# Shaping a nanobody against an EF-Tu/IF-2/RF-3 family GTPase

The target is an EF-Tu/IF-2/RF-3 family GTPase from Eubacteriales, possibly just one domain of it. The site lies mostly on β-strands and a neighboring loop, where hydrophobic side chains sit among charged ones.

Target sequence: MRLFDFLKKTKTDVELYYEEREKQERNASSFCNFGENETFRLTVQDAFSIFGRGTVVVGKIEYGTIKVGDILTLQRIDGTSREVSVMRIELFRKMVNTASAGENVGILLGEIGRNQVGKEDILIK

The binder is a nanobody (VHH) of 121 residues, with this starting sequence: EVQLVESGGGTVQPGGSLRLSCEVSGTDISTRSTGWDRQAPGKQRELVATIIGEDFTFYADSVKGRFAISRDKDKNTVYLEMNNLKPEDTAVYYCDVAELFVENPEAGTSWGQGTQVTVSS

Co-folded model of the target and the binder:
Amino acid sequence: MRLFDFLKKTKTDVELYYEEREKQERNASSFCNFGENETFRLTVQDAFSIFGRGTVVVGKIEYGTIKVGDILTLQRIDGTSREVSVMRIELFRKMVNTASAGENVGILLGEIGRNQVGKEDILIK
Amino acid sequence: EVQLVESGGGTVQPGGSLRLSCEVSGTDISTRSTGWDRQAPGKQRELVATIIGEDFTFYADSVKGRFAISRDKDKNTVYLEMNNLKPEDTAVYYCDVAELFVENPEAGTSWGQGTQVTVSS
Repeated sequence: MRLFDFLKKTKTDVELYYEEREKQERNASSFCNFGENETFRLTVQDAFSIFGRGTVVVGKIEYGTIKVGDILTLQRIDGTSREVSVMRIELFRKMVNTASAGENVGILLGEIGRNQVGKEDILIK
Repeated sequence: EVQLVESGGGTVQPGGSLRLSCEVSGTDISTRSTGWDRQAPGKQRELVATIIGEDFTFYADSVKGRFAISRDKDKNTVYLEMNNLKPEDTAVYYCDVAELFVENPEAGTSWGQGTQVTVSS
């Protein structure tokens, strides 16, 4: 059996591409509608406290932007939620005033203790 | 005060592996940003990898998939596993520990004296 015999299936490949594209468009449309009410989203990958400073969460910004002074909604994995404030933002050794999708950040949160946030919690605005 | 002692450098062939260690004293790494920078001859020091918290990591594009940073809180030690080493990885590697959320990041960062890594063909 020769390795190149599979190259003769080009017509079915085109049909499969169109099928997959239609599925992706359907899924993307549903996903896009879900996100219209959020201008920022980050899933907490880790959290810890800094004595005298407050609670830090770290994660990658999934979409949108934040700035120092923003009020975010913390959605806990147990289904509860509360508002928290962005006190400081850090991009690995650089304190910044704003950050955007794709960036890995540390966020110093106000008005919240370490035991009130955990891994997998979601920050949205 | 804060002291950082690097070890594990050396000379390897291309494709080889090394594991760097950095023992930290004088501060607790669990609430700090810790990491590794490197400086090749005639080049500026560049960030290689950093870790915050338990496993929140960042890597320079040039080392993604080849290097792995980790730390042991009980030993207050930071590690860099370097795999598939290339000649362009030849540099002095510096361990760093940095305070988070400070106005002057240079003043909040402590550095080791460095360990030489040489990848020779």

Numbering runs sequentially along each chain and follows no antibody scheme. All structures and binding changes here are computed predictions, not experimental observations.

At the start, the binder's CDR3 lies against target I50, V56 and L108, its CDR2 meets target F48, V58 and F92, and its D37 and D96 form salt bridges with target R93. Each mutant is made from, and compared with, the best design so far, called the working design. Substitutions are always in the binder.

## CDR3 and the hydrophobic strands

Does the F101→V mutant still hold onto the target as well as the starting design?

Prediction: No, it holds on less well. Binder F101 rests against target I50, V56, R88 to E90 and G106 to L108, with backbone hydrogen bonds to target R53 and E90. The mutant cannot be placed reliably, but valine is probably too short to cover this patch. F101 stays.

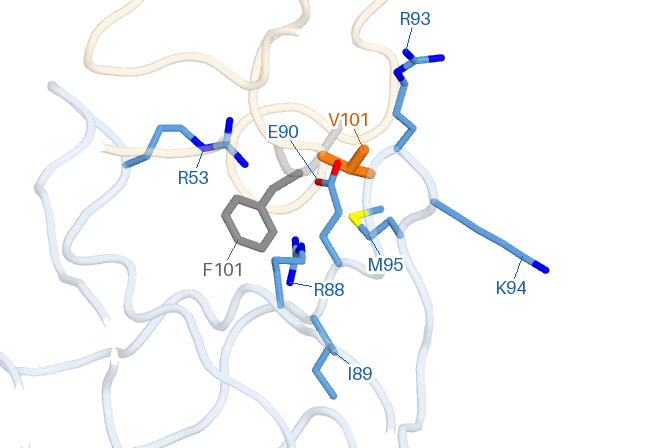
F101→V is overlaid on the earlier pose near target R53, R88 and E90, with the old side chain gray, the new one orange and target residues blue. Here and below, any dashes link polar atoms that lie close in one sampled model; the text follows the consensus of the predictions, so the two can differ.

Does F101→H improve binding, or is it a liability?

Prediction: It is a serious liability. Histidine keeps a ring, but a smaller, more polar one, which likely suits target I50, V56 and L108 poorly. No dependable structure emerges to confirm this, and phenylalanine is retained.

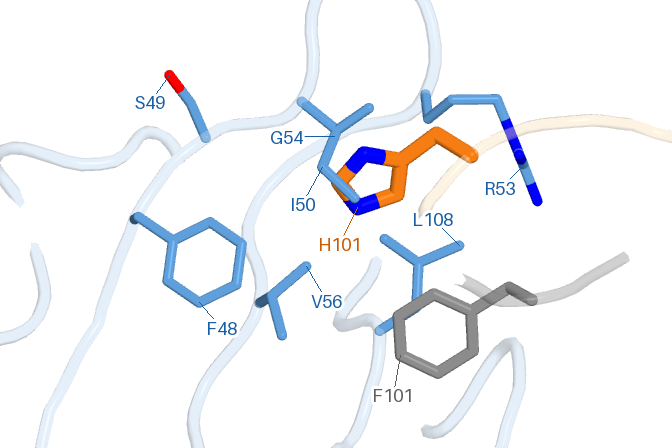
F101→H is overlaid on the earlier pose beside target I50, V56 and L108.

## CDR1 and CDR2 across the strands

Does T31→V weaken binding?

Prediction: No, binding looks unaffected. Binder T31, in CDR1, only grazes target F48, S49 and I50. Valine swaps the hydroxyl for a methyl group and settles against target F48, but the closer contact brings no evident gain, so T31 stays.

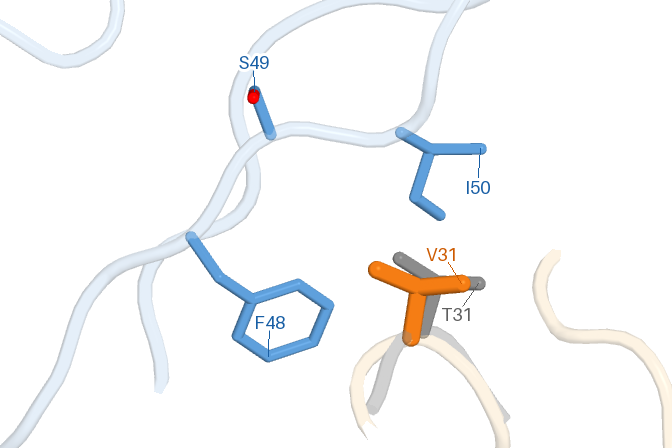
T31→V is shown in the new pose with target F48, S49 and I50.

Would the F56→W mutant be preferred over the working design for engaging the target?

Prediction: No; neither binds better. Binder F56, in CDR2, lies over target Q45, V58, G59, F92, N104 and V105. Tryptophan gives up target Q45 and G59, reaches G106 and hydrogen-bonds to the backbone of N104. These gains and losses may cancel, and the substitution is not kept.

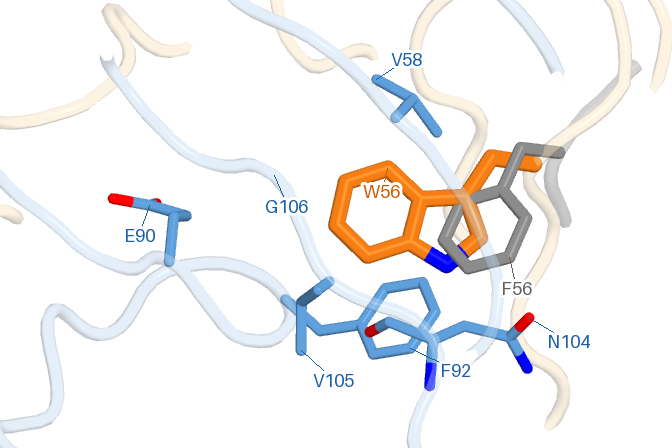
F56→W is shown in the new pose with target V58, F92, N104 and G106.

## CDR2 and CDR3 around target F48 and F92

Can the T57→I/F101→V mutant out-bind the working design?

Prediction: No, it falls far short. Binder T57 only brushes target F92, whereas binder F101 covers a broad hydrophobic patch. The mutant's placement is uncertain. F101→V is already unfavorable alone, and isoleucine may add to the cost, though it is never tried separately. Both are dropped.

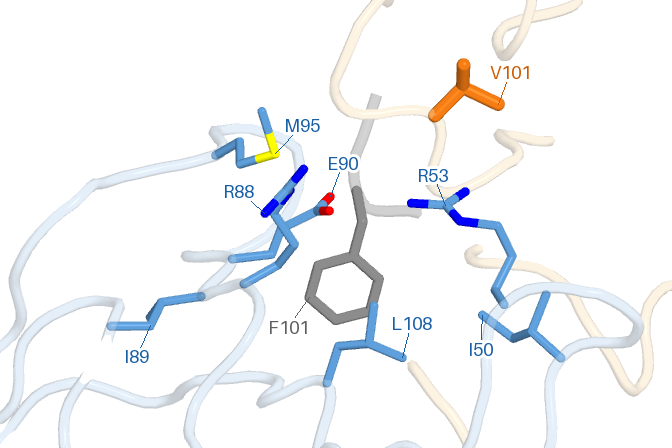
The F101→V substitution of this pair is overlaid on the earlier pose near target I50, E90 and L108.

Does the G53→L mutant hold onto the target as well as the working design?

Prediction: No, its hold is weaker. Binder G53, in CDR2, sits just within reach of target D46 and F48. Leucine's contacts cannot be assigned with confidence; it may crowd the interface or strain a turn that relies on glycine. G53 stays.

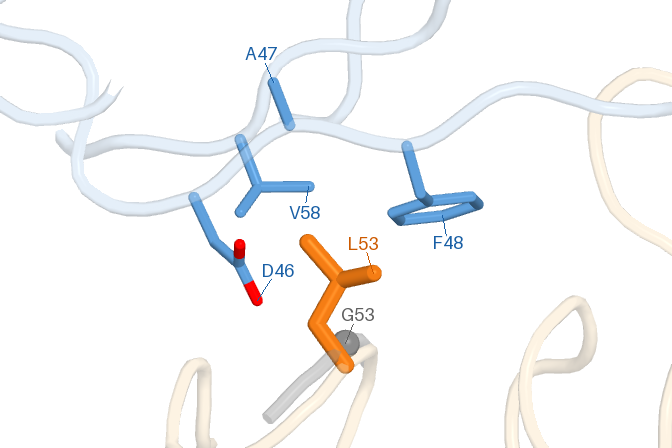
G53→L is overlaid on the earlier pose beside target D46, F48 and V58.

Is L100→Q an improvement for binding, or a liability?

Prediction: It is a liability. Binder L100, in CDR3, nestles against target F48, I50 and E90. The mutant has no trustworthy pose, but a polar amide is plausibly a poor partner for the two hydrophobic residues in that group. Leucine remains.

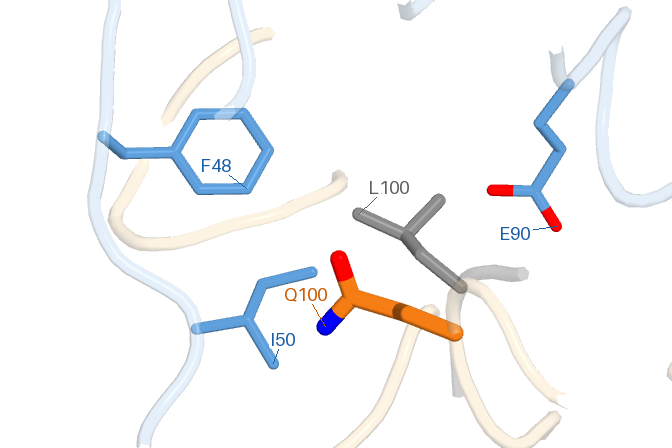
L100→Q is shown with target F48, I50 and E90.

## CDR2 and the target's F92–R93 loop

Does F56→M weaken binding?

Prediction: No, it strengthens it greatly. Methionine keeps phenylalanine's contacts with target Q45, V58, G59 and N104 while releasing F92 and V105. Around target R93, binder S33 gains a hydrogen bond, binder L47 and T50 gain packing, and binder D37 loses its salt bridge.

A flexible, unbranched side chain may fit these strands better than either phenylalanine or tryptophan, letting nearby residues settle against the loop. This mutant becomes the working design.

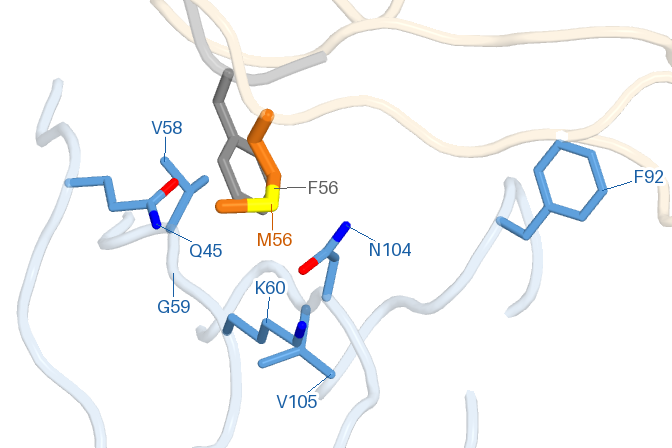
F56→M is shown with target Q45, V58, G59 and N104.

Would the S33→K/G53→V mutant be preferred for engaging the target?

Prediction: No, the working design binds far better. Binder S33, in CDR1, hydrogen-bonds to target R93. Lysine trades that bonding for a salt bridge with target E90 and a hydrogen bond to the backbone of target F92. Valine presses on target D46, F48 and V58, where glycine made little contact.

Binder D37 regains its salt bridge, but binder I52 loses target F48 and V58, and binder T50 loses target R93. The added bulk may displace useful packing, although the blame cannot be divided between the substitutions. Neither is kept.

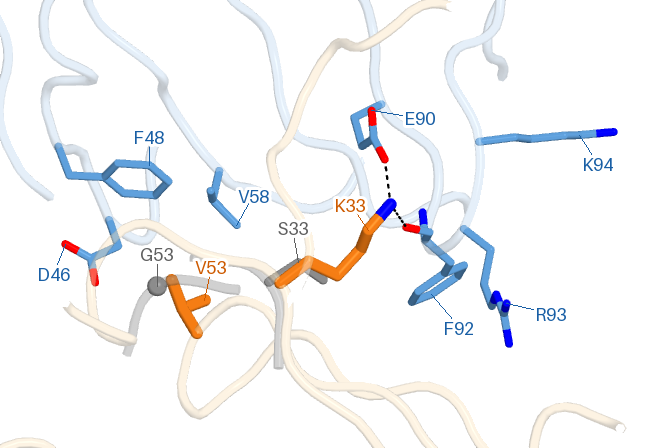
S33→K/G53→V is shown with target D46, F48, E90, F92 and R93.

Can the F58→Y mutant out-bind the working design?

Prediction: Yes, it can. Binder F58 touches target L91, F92 and N104, while tyrosine keeps only F92. Elsewhere, binder D37 pairs with target R93 again, binder E54 meets target D46, and binder M56 reaches target V105. Binder S33 loses a hydrogen bond and packing with target R93, and binder I52 leaves target V58.

These mixed changes offer no clear explanation, though the position may welcome a polar group. Y58 joins M56 in the working design.

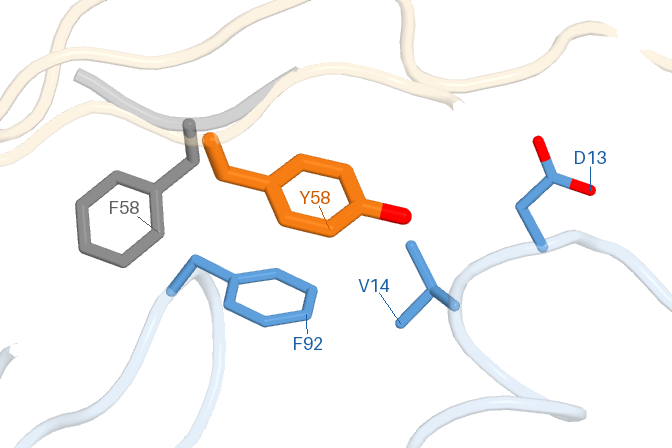
F58→Y is shown in the new pose with target D13, V14 and F92.

With T50→K/G53→R, does the binder still hold onto the target as well as before?

Prediction: No, it holds on much less well. Binder T50 leans on target F92, and binder G53 skims target D46 and F48. No reliable pose is found for the mutant. Lysine might be repelled by target R93, and arginine might be too bulky, as every replacement of G53 could be. The pair is discarded.

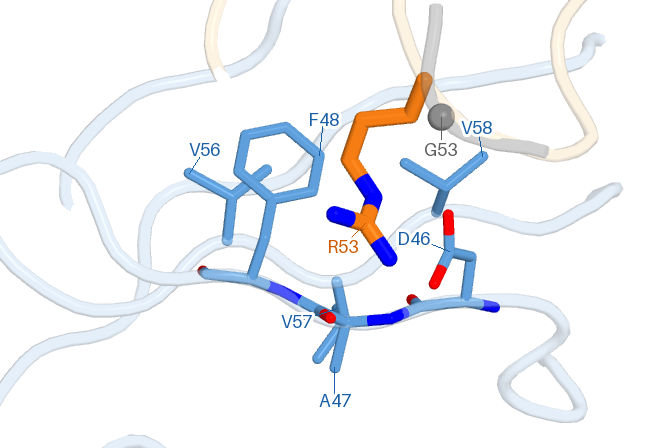
The G53→R substitution of this pair is overlaid on the earlier pose near target D46, F48 and V58.

## CDR1 and CDR2 beside the target's aromatic rings

Does T31→S improve binding, or is it a liability?

Prediction: Neither; it is neutral. In the working design, T31 rests on target F48. Serine keeps that contact and adds target I50. Threonine's methyl group appears dispensable, but with nothing gained, T31 stays.

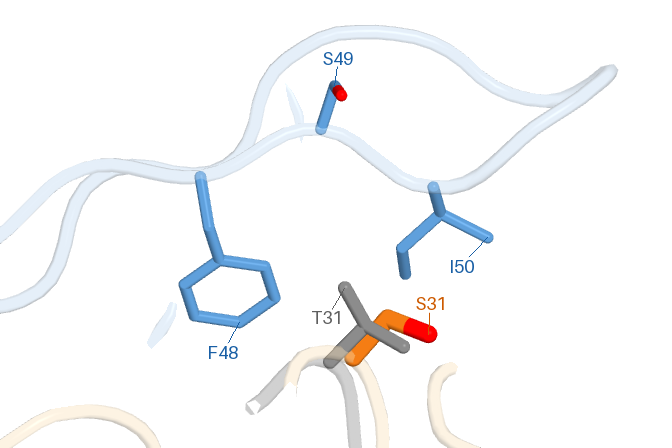
T31→S is shown with target F48, S49 and I50.

Does I52→Y/Y58→I weaken binding?

Prediction: Yes, severely. At binder position 52, tyrosine keeps the contact with target F48 and adds target V58; at position 58, isoleucine still meets target F92. However, the binder shifts. Its T31 leaves target F48 and its D37 loses the salt bridge to target R93, while its S33 and T50 gain hydrogen bonds to that arginine.

The larger ring at 52 or the loss of a polar group at 58 could be responsible, and the contacts do not settle which. Neither substitution is carried forward.

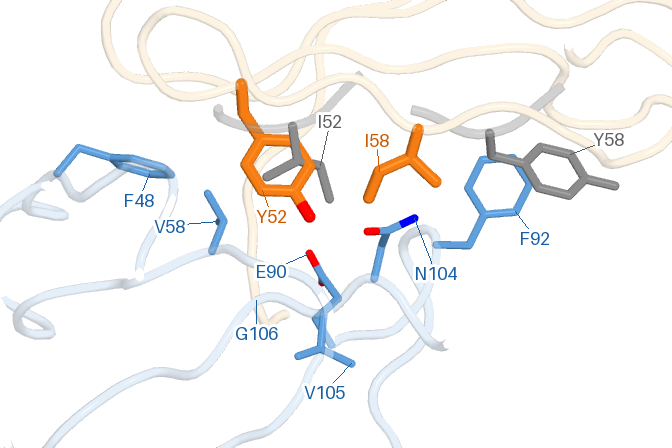
I52→Y/Y58→I is shown with target F48, V58 and F92.

Would the T31→L mutant be preferred for engaging the target?

Prediction: No, the working design binds better. Leucine touches target F48 just as threonine does, while binder D61 comes close to target D13, a potentially repulsive pairing. Since serine and valine are tolerated, leucine may simply be too large here. T31 is retained.

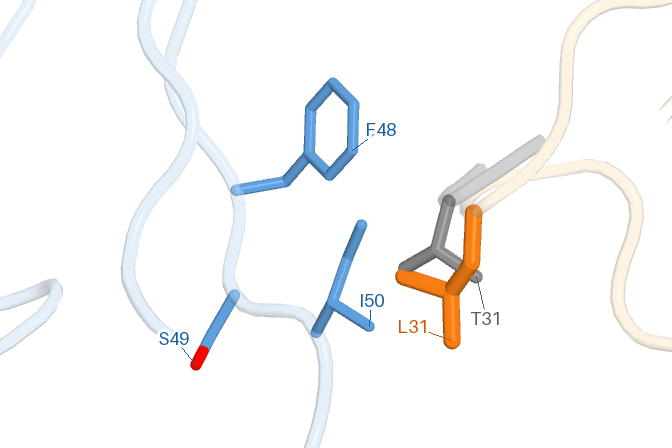
T31→L is shown with target F48, S49 and I50.

Can the D55→G/Y58→N mutant out-bind the working design?

Prediction: Yes, it can. Binder position 55 has no stable target contact as either aspartate or glycine. Asparagine at 58 preserves tyrosine's contact with target F92 and adds a hydrogen bond to the backbone of target N104.

The pose shifts: binder S33 regains its hydrogen bond and packing with target R93, binder I52 returns to target V58, and binder E46 moves away from the like-charged target D13. Binder D37 loses its salt bridge, and binder L47 leaves target V14. The new hydrogen bond, a more flexible CDR2 turn or reduced repulsion could each help, so neither substitution takes sole credit. Both are kept.

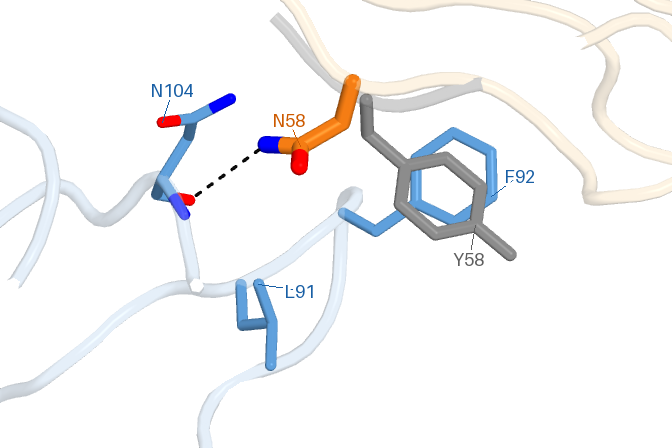
The Y58→N substitution of this pair is shown in the new pose with target L91, F92 and N104.

## The whole interface

The best design carries D55→G/F56→M/F58→N relative to the start. It is predicted to bind far better than the starting nanobody, and its interface is modelled with confidence.

Final sequence: EVQLVESGGGTVQPGGSLRLSCEVSGTDISTRSTGWDRQAPGKQRELVATIIGEGMTNYADSVKGRFAISRDKDKNTVYLEMNNLKPEDTAVYYCDVAELFVENPEAGTSWGQGTQVTVSS

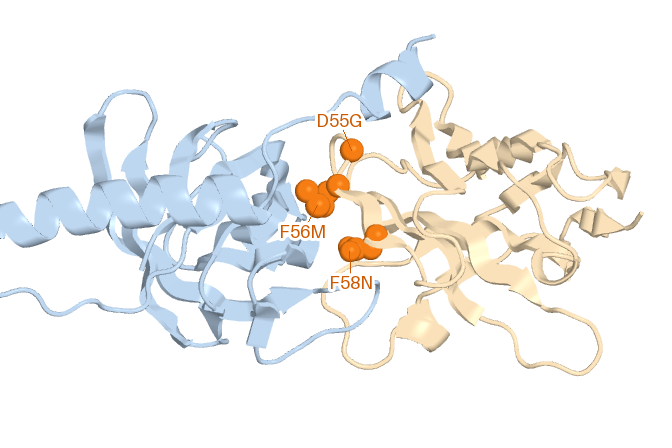
The final complex is shown with the target pale blue, the binder pale orange and the side chains that differ from the start as orange spheres.

The predictions favor a hydrophobic CDR3 anchor, with binder L100 against target F48 and I50, and binder F101 spanning target I50, V56 and L108. In CDR2 they favor flexible methionine over an aromatic ring at 56, facing target V58 and G59. At binder position 58 they lean toward a side chain that touches target F92 and carries a polar group, with asparagine doing best in the company of G55. In the best design, binder S33, L47, T50, D96 and A98 surround target R93. The salt bridge from binder D96 persists, whereas the one from binder D37 comes and goes without tracking the outcome.

The predictions argue against shrinking binder F101, making either CDR3 anchor residue polar, or enlarging binder G53. Binder position 31 accepts serine, threonine or valine, but leucine is best avoided. Lysine at binder 33 or 50 and tyrosine at 52 are also suspect, though each appears only in a double mutant. Overall, the computed results favor side chains that fit without displacing their neighbors over those that merely add contacts.